# Fitting a minibinder to a mycobacterial DUF35 protein

A phenylalanine on one of the target's loops sits where the strands, a loop and the helix of our starting binder converge. From there the site runs across a sheet to a cluster of tryptophans. The target is a DUF35 domain-containing protein from Mycobacteriales, possibly just one domain of it, and the binder is a 66-residue miniprotein.

Target sequence: MTGSYGDRDSTTWWQALERQQLQVQQCTCGVLRWAPRALCNVCGSFDWEWFTTEGTGTVVTWTVTHRAFSPGTAVPFVVVLIRLDAGENLLLPGGWTGDTHGSDLTVGLKVVAEFTSSAPTDGDPSTLIRWRPQNQAN

Starting binder: GIYFRFADYKFVLDDDNKLVVFNGKGEKIYIFELDEDEDSEISFLRAIQEAMFYIENGTVYIYYNN

The predicted pose of the binder on its target:
């Protein structure tokens, strides 16, 4: 996607997904944060580094989406909200690789990230994050 | 339409296939056009994550208790 959105920090975050890395910012004061932003809301510093998480977390909530807006999309599909194990305030939405009606979801379920490439050959490729149960064989 | 809630923000897919984000005051703060050439799940997930970046960079410094 090459629309009007092209923040440098968001671009770097997306590129890390292409390397199968889920990164968050770590301020020099030690605070971890997501989504990317220039300024730490705890100490006010502009100094931070990327921190690569374990790609694990727990389910906070989810929604089941029943509307497709392009031909051929299977509905329903699930969007989950995950709290990362790296920090209790690190909340991230993502996809779900399990049951499309969400029947296998429960609050607190342990999950692991998966990385899905949507357009690996175009000039602006994008990889998405989806989640699966940690103890489920795939 | 379809909607997704996160904290005080509401994400709505409108009839024109735009992801619209409303803040806790009901104000429309972000609009993202979905790619109709992609699978709807993929397009929707990308749009939600881009909107989260916008919220954190656009509204955090204005925000606070609104």
């Amino acid at each position: 996607m090459t629309g009007s959105y092209g923040d440098r920090d968001s671009t770097t975050w997306w590129q890390a997904l292409e390397r199968q890395q889920l990164q968050v910012q770590q301020c020099t004061c030690g605070v971890l944060r997501w989504a990317p932003r220039a300024l730490c809301n705890v100490c006010g510093s502009f100094d931070w580094e990327w921190f690569t998480t374990e790609g694990t977390g727990t389910v906070v909530t989810w929604t089941v989406t029943h509307r497709a807006f392009s031909p051929g999309t299977a509905v329903p599909f699930v969007v989950v909200l995950i709290r990362l194990d790296a920090g209790e305030n690190l909340l991230l939405p993502g996809g779900w690789t399990g049951d499309t009606h969400g029947s296998d979801l429960t609050v607190g379920l342990k999950v692991v990230a998966e990385f899905t490439s949507s357009a690996p050959t175009d000039g602006d490729p994008s990889t998405l994050i989806r989640w699966r149960p940690q103890n489920q064989a795939n | 339409g379809i909607y997704f809630r996160f904290a005080d923000y509401k994400f709505v897919l409108d009839d024109d296939n735009k992801l619209v984000v409303f803040n806790g005051k009901g104000e429309k703060i972000y609009i993202f056009e979905l790619d109709e050439d992609e699978d709807s799940e993929i397009s929707f997930l990308r749009a939600i994550q881009e909107a989260m970046f916008y919220i954190e960079n656009g509204t955090v410094y204005i925000y606070y208790n609104n």

Every structure here, and every verdict on whether binding rises, falls or holds, comes from computation rather than measurement. Each design applies one or two replacements to the working design, the best one so far. Replacements are always in the binder.

## The binder's first strand and helix

What do F6→L and E41→K do together? F6 rests on the target's L81 and L91, while E41 lies against target F77 and forms a salt bridge with R130.

Result: The pair is predicted to weaken binding, and the model cannot place the binder with confidence. Lysine would face a like charge in R130 and leucine offers less surface than a ring, so either could be responsible.

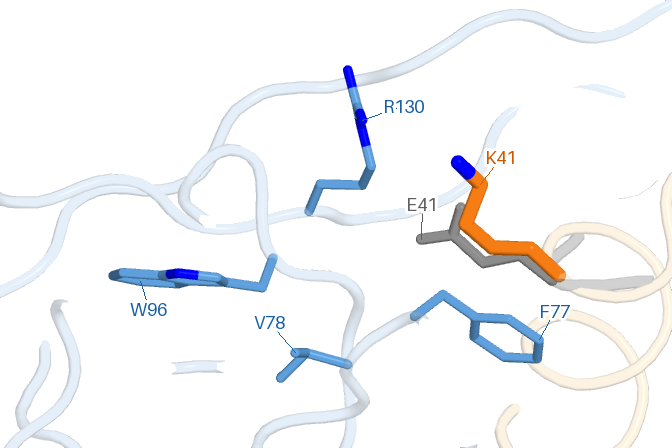
E41→K near target F77 and R130, with the old side chain gray, the new one orange and target residues blue, as in all the close-ups. These views use one predicted model apiece and draw its polar contacts as dashes; a bond that most other predictions lack is treated as absent in the text.

How does F4→M fare? The ring of F4 covers target V79 and P93.

Result: The ranking is essentially unchanged, and F4 stays. Methionine keeps V79 and trades P93 for T63, suggesting that a flexible hydrophobic chain can serve here in this design.

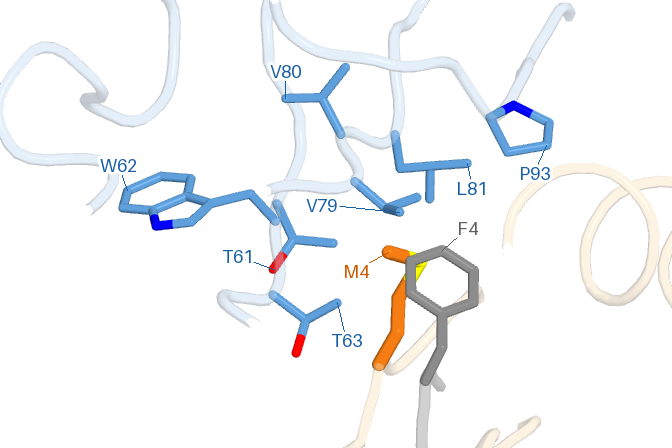
F4→M among target T63, V79 and P93.

What about L34→V with M52→Y? L34 touches target F69, the loop phenylalanine, and M52 meets target W34 and P93.

Result: Predicted binding holds steady, and neither replacement is kept. Both new side chains retain the old partners, so these spots seem to allow some variation in size. Nearby, binder Q49 moves its hydrogen bond from the backbone of target P93 to that of I129.

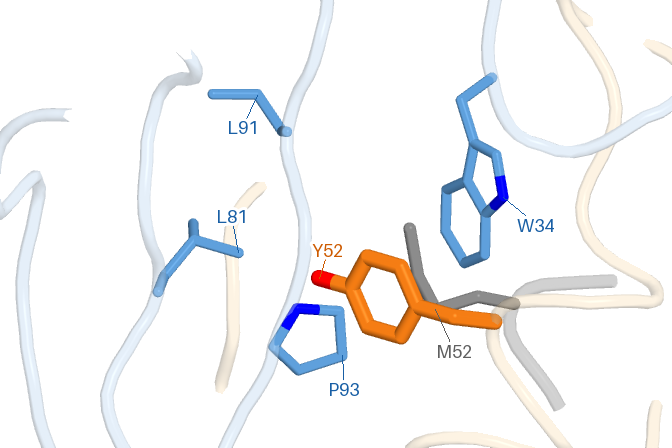
M52→Y beside target W34 and P93.

What follows from F6→V and L45→S? F6 contacts the target's L81 and L91, and L45 lies over target V79, G94 and G95.

Result: This design ranks lower, with no reliable docked structure. Glycines leave a flat surface that a partner's side chain can cover, and serine is short and polar for that job. Valine also removes hydrophobic bulk, so the blame cannot be divided.

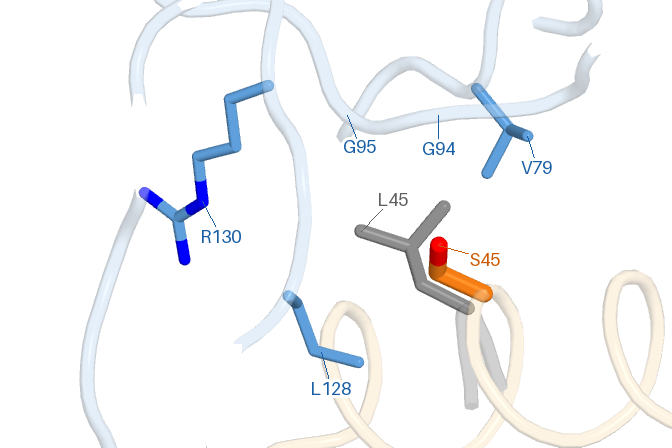
L45→S over target V79, G94 and G95.

## Around the target's loops

Does E36→L make a difference? E36, in the loop before the binder's helix, only grazes target F69, S70 and P71.

Result: There is no appreciable predicted change, so E36 remains. Leucine does settle against F69, but extra contact at this edge apparently adds little.

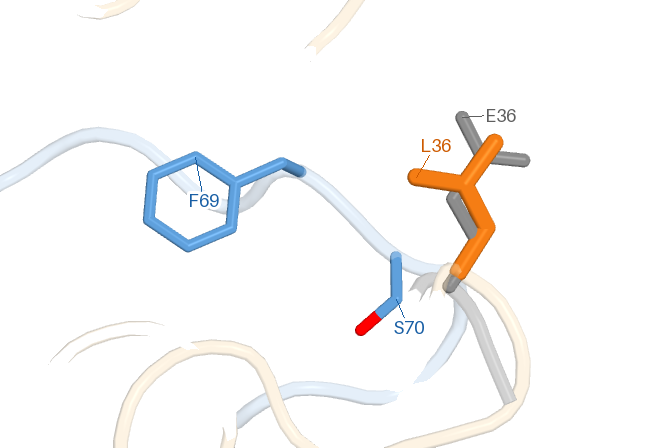
E36→L next to target F69 and S70.

What happens with R5→I and I42→D? R5 has no lasting contact with the target, and I42 leans on target S118 and L128.

Result: The pair is a predicted gain and becomes the working design. D42 keeps both neighbors and adds a salt bridge to target R130, while I5 still makes no steady contact. The binder shifts, bringing its D35 to target T121 and its E38 to A119. A second acid beside the arginine is a plausible cause, though neither replacement is tested alone.

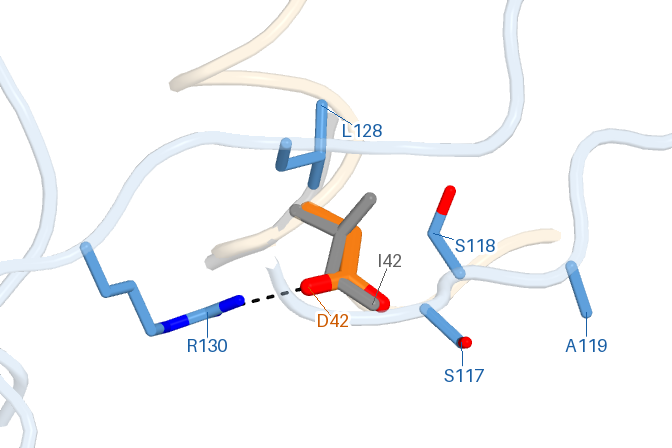
I42→D near target S118, L128 and R130.

Where does S40→P lead? S40, at the start of the helix, nestles against target A68, F69 and T73 and hydrogen-bonds with F69, S70 and T73.

Result: The two designs rank about level, and serine is retained. Proline gives up those hydrogen bonds and touches target R67 instead. The contacts do not explain why this costs so little, although proline often suits the first turn of a helix.

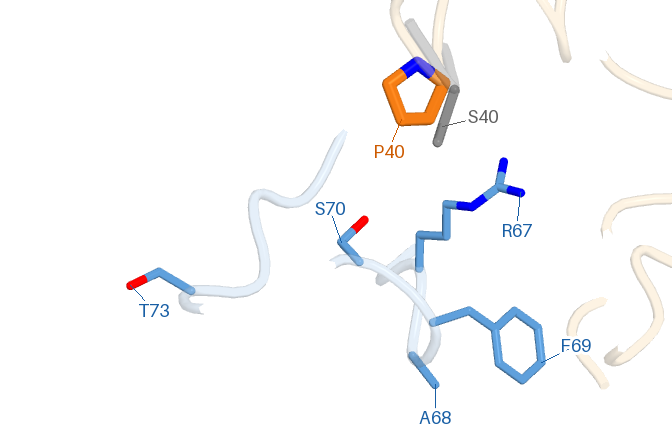
S40→P beside target R67, F69, S70 and T73.

## From the helix's start to the tryptophan cluster

How do E38→P and F53→Y play out? E38 touches target A119 and P120, and its backbone hydrogen-bonds to S70. F53 sits among target S10, W13, W34, P36 and W50.

Result: The predicted loss is large, and no dependable binding pose emerges. Proline restricts the loop and lacks a backbone NH, while tyrosine's hydroxyl may crowd a snug pocket. Either or both could be at fault.

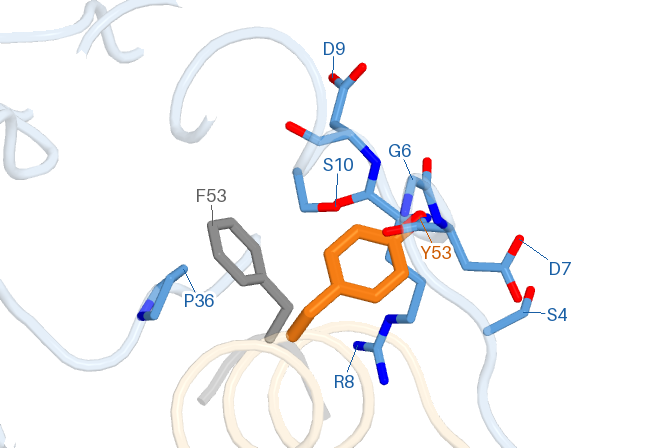
F53→Y near target D9, S10 and P36, with the variant laid onto the earlier design's pose.

What comes of S40→E with F53→M? S40 bonds to the target loop at F69, S70 and T73, and F53 occupies the pocket lined by target W13, W34 and W50.

Result: The combination is predicted to destabilize the complex. Glutamate keeps only some of serine's hydrogen bonds, and methionine loses target P36 and W50 while picking up W14 and A35. The binder also shifts, putting its E50 near the like charge of target D124. Poorer filling of the pocket is one possible explanation.

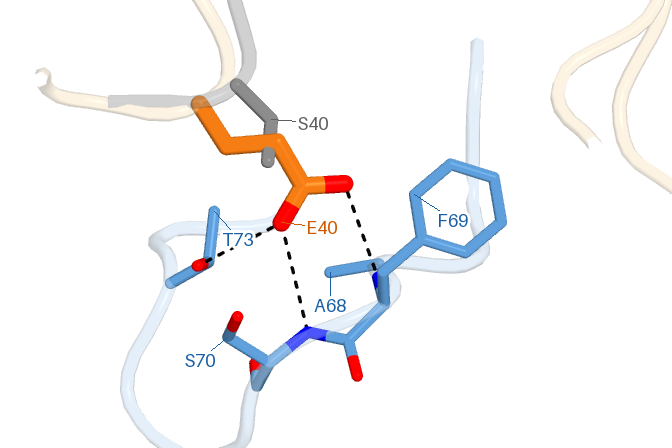
S40→E against target A68, F69, S70 and T73.

## The binder's strands

Do D14→N and Y30→H change anything? D14 hydrogen-bonds through its backbone to target R67, and Y30 hydrogen-bonds to target R8.

Result: The design ranks much as before and is set aside. N14 preserves the backbone bond, which needs no particular side chain. H30 has no steady target partner, so the link to R8 looks dispensable.

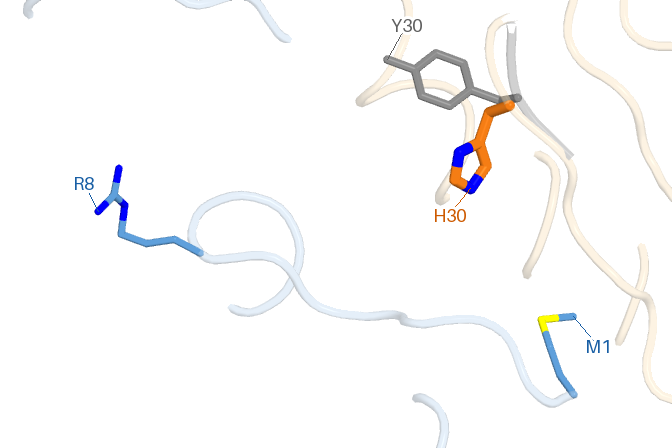
Y30→H near target M1 and R8.

What does F6→Y do? In the working design, F6 touches target A35, L81 and L91.

Result: This replacement is predicted to strengthen binding and is carried forward. Tyrosine stays on both leucines, adds P93, and makes hydrogen bonds to the backbone of target W34, A35 and L91. Binder F4 also gains contact with V79 and P93. The likely advantage is that the ring preserves the hydrophobic contact while the hydroxyl reaches polar backbone atoms at the patch's edge.

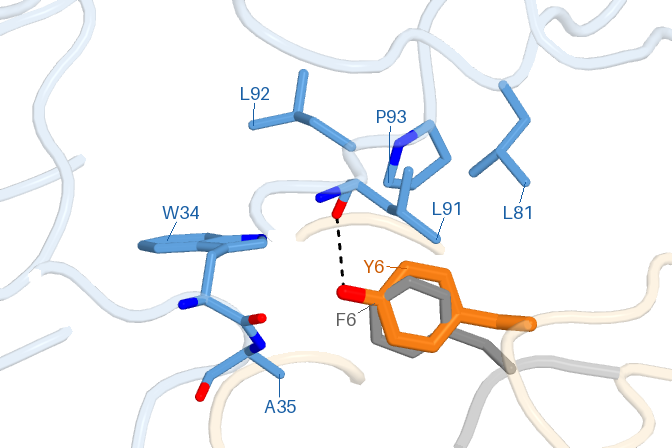
F6→Y among target W34, A35, L81, L91 and P93.

What is the effect of I2→N and D37→K? I2 rests against target T65 and R67, whereas D37 just brushes target T121.

Result: The pair ranks higher and joins the working design. N2 has no steady target contact and K37 still only brushes T121, but binder G1 now hydrogen-bonds with target V64 and T65, and F4 reaches T63. The binder's N-terminus may be lying better along the target strand, though the credit cannot go to either replacement individually.

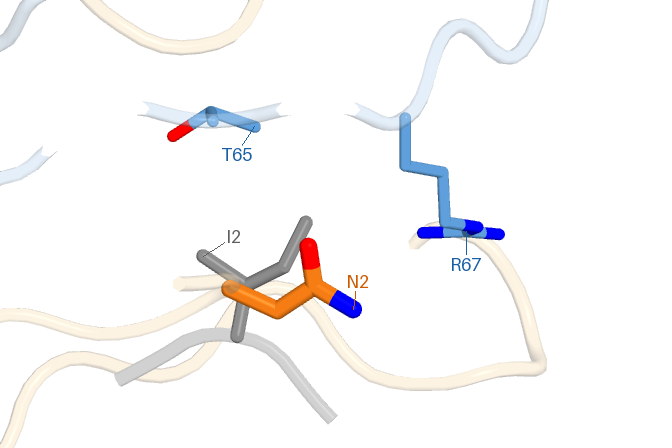
I2→N near target T65 and R67.

## The aromatic contacts and the target's R130

How does F53→M fare by itself? F53 now contacts target D9, S10, W13, W34, P36 and W50.

Result: The design ranks far worse. Methionine holds W13 and W34 and gains W14 and A35, but lets go of the rest. The hydrogen bonds from binder G1 also disappear. A broad, rigid ring probably fills this pocket and steadies the whole binder in a way that a flexible chain does not.

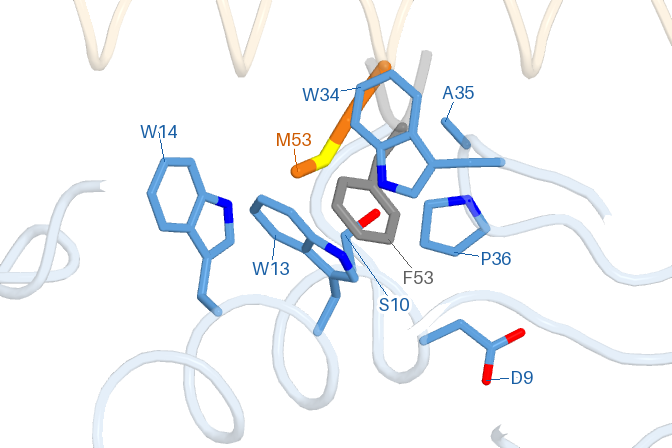
F53→M among target S10, W13, W14, W34 and P36.

What if F4→M is combined with A7→R? F4 spans target T63, V79 and P93, while A7 has no regular target partner.

Result: Binding is predicted to weaken sharply. M4 loses P93, R7 finds no steady contact, and hydrogen bonds from binder G1 and Y6 are lost. Since F4→M was neutral earlier, suspicion falls on the arginine, but the working design has changed since then and F4 may now matter more.

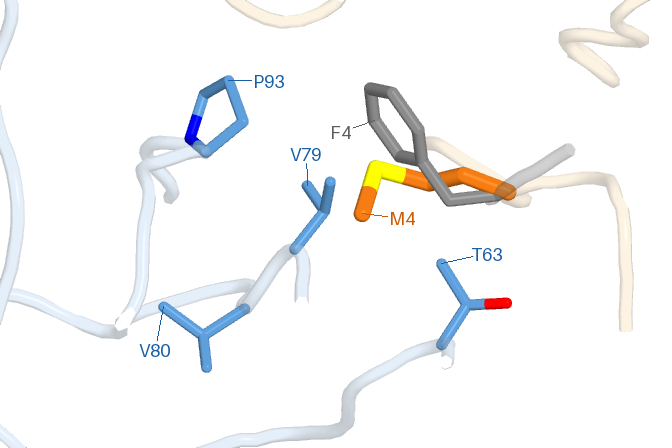
F4→M beside target T63, V79 and P93.

And A7→R with E41→Q? A7 makes no steady target contact, and E41 lies on target F77 while pairing with R130.

Result: This is a large predicted loss. Glutamine keeps F77 but reduces the salt bridge to a neutral hydrogen bond. R7 skims target N89 and L91, and its neighbor Y6 loses its bonds to target A35 and L91. Both the missing charge and a disturbed Y6 are reasonable suspects.

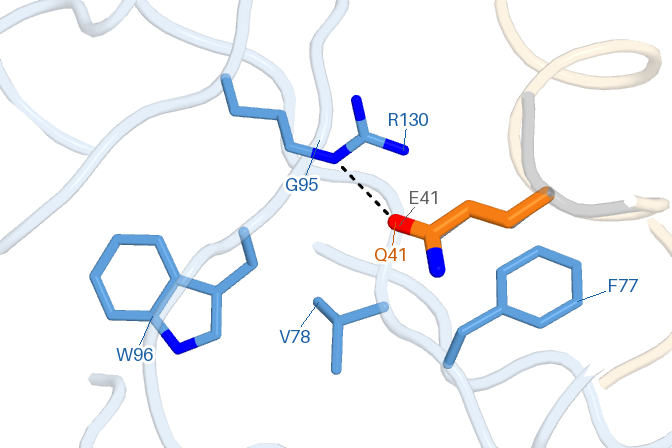
E41→Q next to target F77 and R130.

What does E41→M do alone? E41 meets target F77 with its carbon chain and R130 with its carboxylate.

Result: The design ranks much lower. Methionine preserves the F77 contact but cannot form the salt bridge, and binder Q49 loses its hydrogen bond to target P93. This points to the negative charge as the important feature, consistent with the losses in the designs carrying lysine or glutamine here.

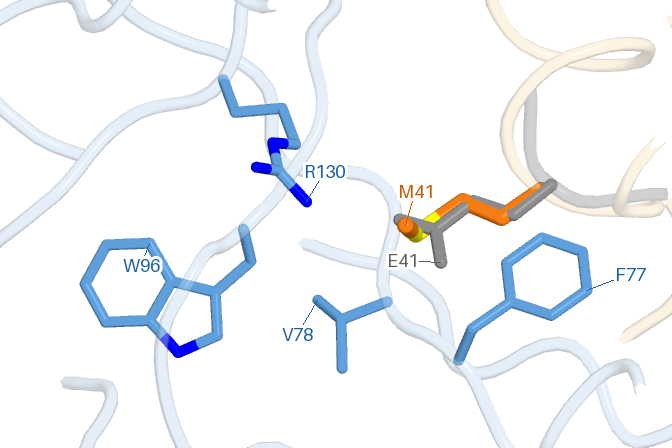
E41→M between target F77 and R130.

## The target's R67–T73 loop and the interface rim

Does N17→D shift the balance? N17 hydrogen-bonds to target R67 and touches F69.

Result: Predicted binding is about the same, and N17 stays. Aspartate forms a salt bridge with R67 and keeps F69, while binder G1 loses its bond to target V64. The new charge pair may add little beyond the hydrogen bond it replaces.

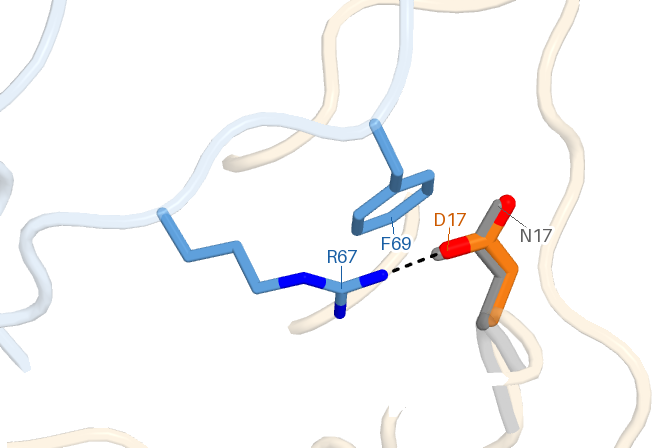
N17→D beside target R67 and F69.

How does S40→A work alongside F53→M? S40 hydrogen-bonds to target F69, S70 and T73, and F53 reaches across the pocket from target D9 to W50.

Result: The pair is predicted to destabilize the complex severely. Of serine's hydrogen bonds, alanine keeps only a backbone one to T73, and methionine again misses W50. F53→M alone already brings a large predicted loss, so this says little about alanine.

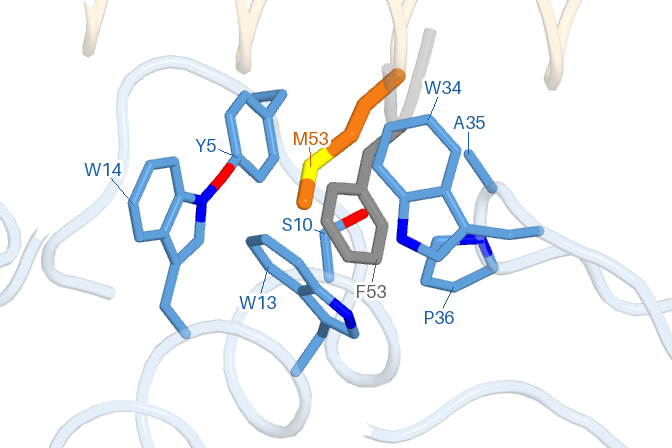
F53→M near target W13, W14, W34, A35 and P36.

What does E33→P bring? E33, on the binder's fourth strand, has no persistent contact with the target.

Result: The ranking hardly moves, and E33 is kept. Proline likewise stays clear of the target, which probably explains the tolerance.

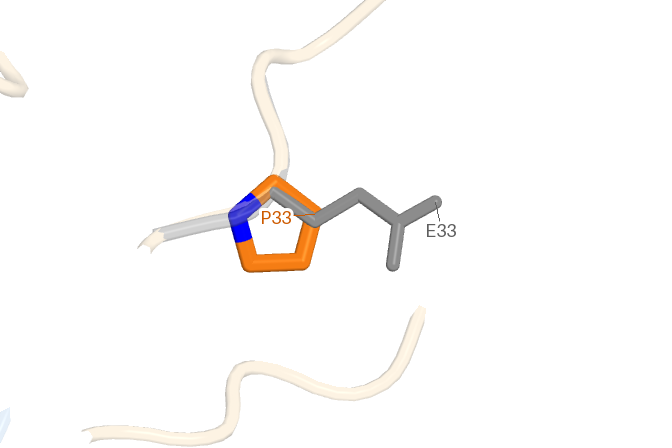
E33→P, with no target residue close enough to be drawn.

## What this target wants

The best design carries I2→N, R5→I, F6→Y, D37→K and I42→D, and it ranks far higher than the start, with a confidently predicted interface.

Final binder: GNYFIYADYKFVLDDDNKLVVFNGKGEKIYIFELDEKEDSEDSFLRAIQEAMFYIENGTVYIYYNN

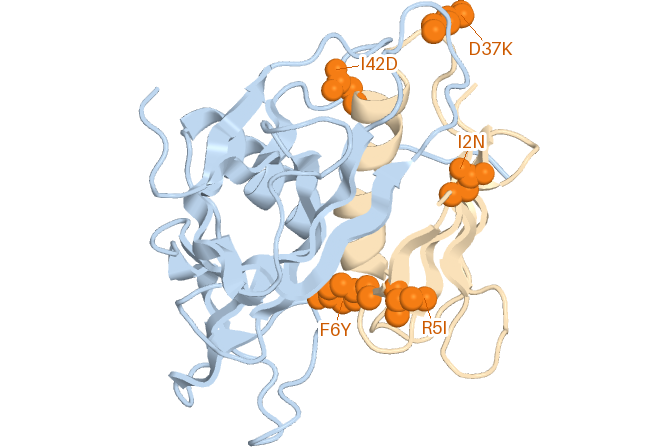
The final complex, with the target pale blue, the binder pale orange and side chains that differ from the start shown as orange spheres.

The clearest predicted preferences are at three binder positions. Position 53 favors phenylalanine among target W13, W34 and W50. Position 6 favors tyrosine, with its ring on target L81 and L91 and its hydroxyl within reach of the backbone. Position 41 favors glutamate opposite target R130.

With less certainty, the predictions favor a second acid at binder position 42, hydrophobic side chains at 4 and 45 over the target's sheet, and an N-terminus lying along target V64 and T65. They are more permissive around the target's F69 loop, where extra contact or a new salt bridge brings no gain.

The predictions argue against methionine at binder position 53 and against removing the charge at 41. Arginine at 7, smaller side chains at 6, serine at 45, proline at 38 and tyrosine at 53 also deserve caution, although each appears only in paired replacements.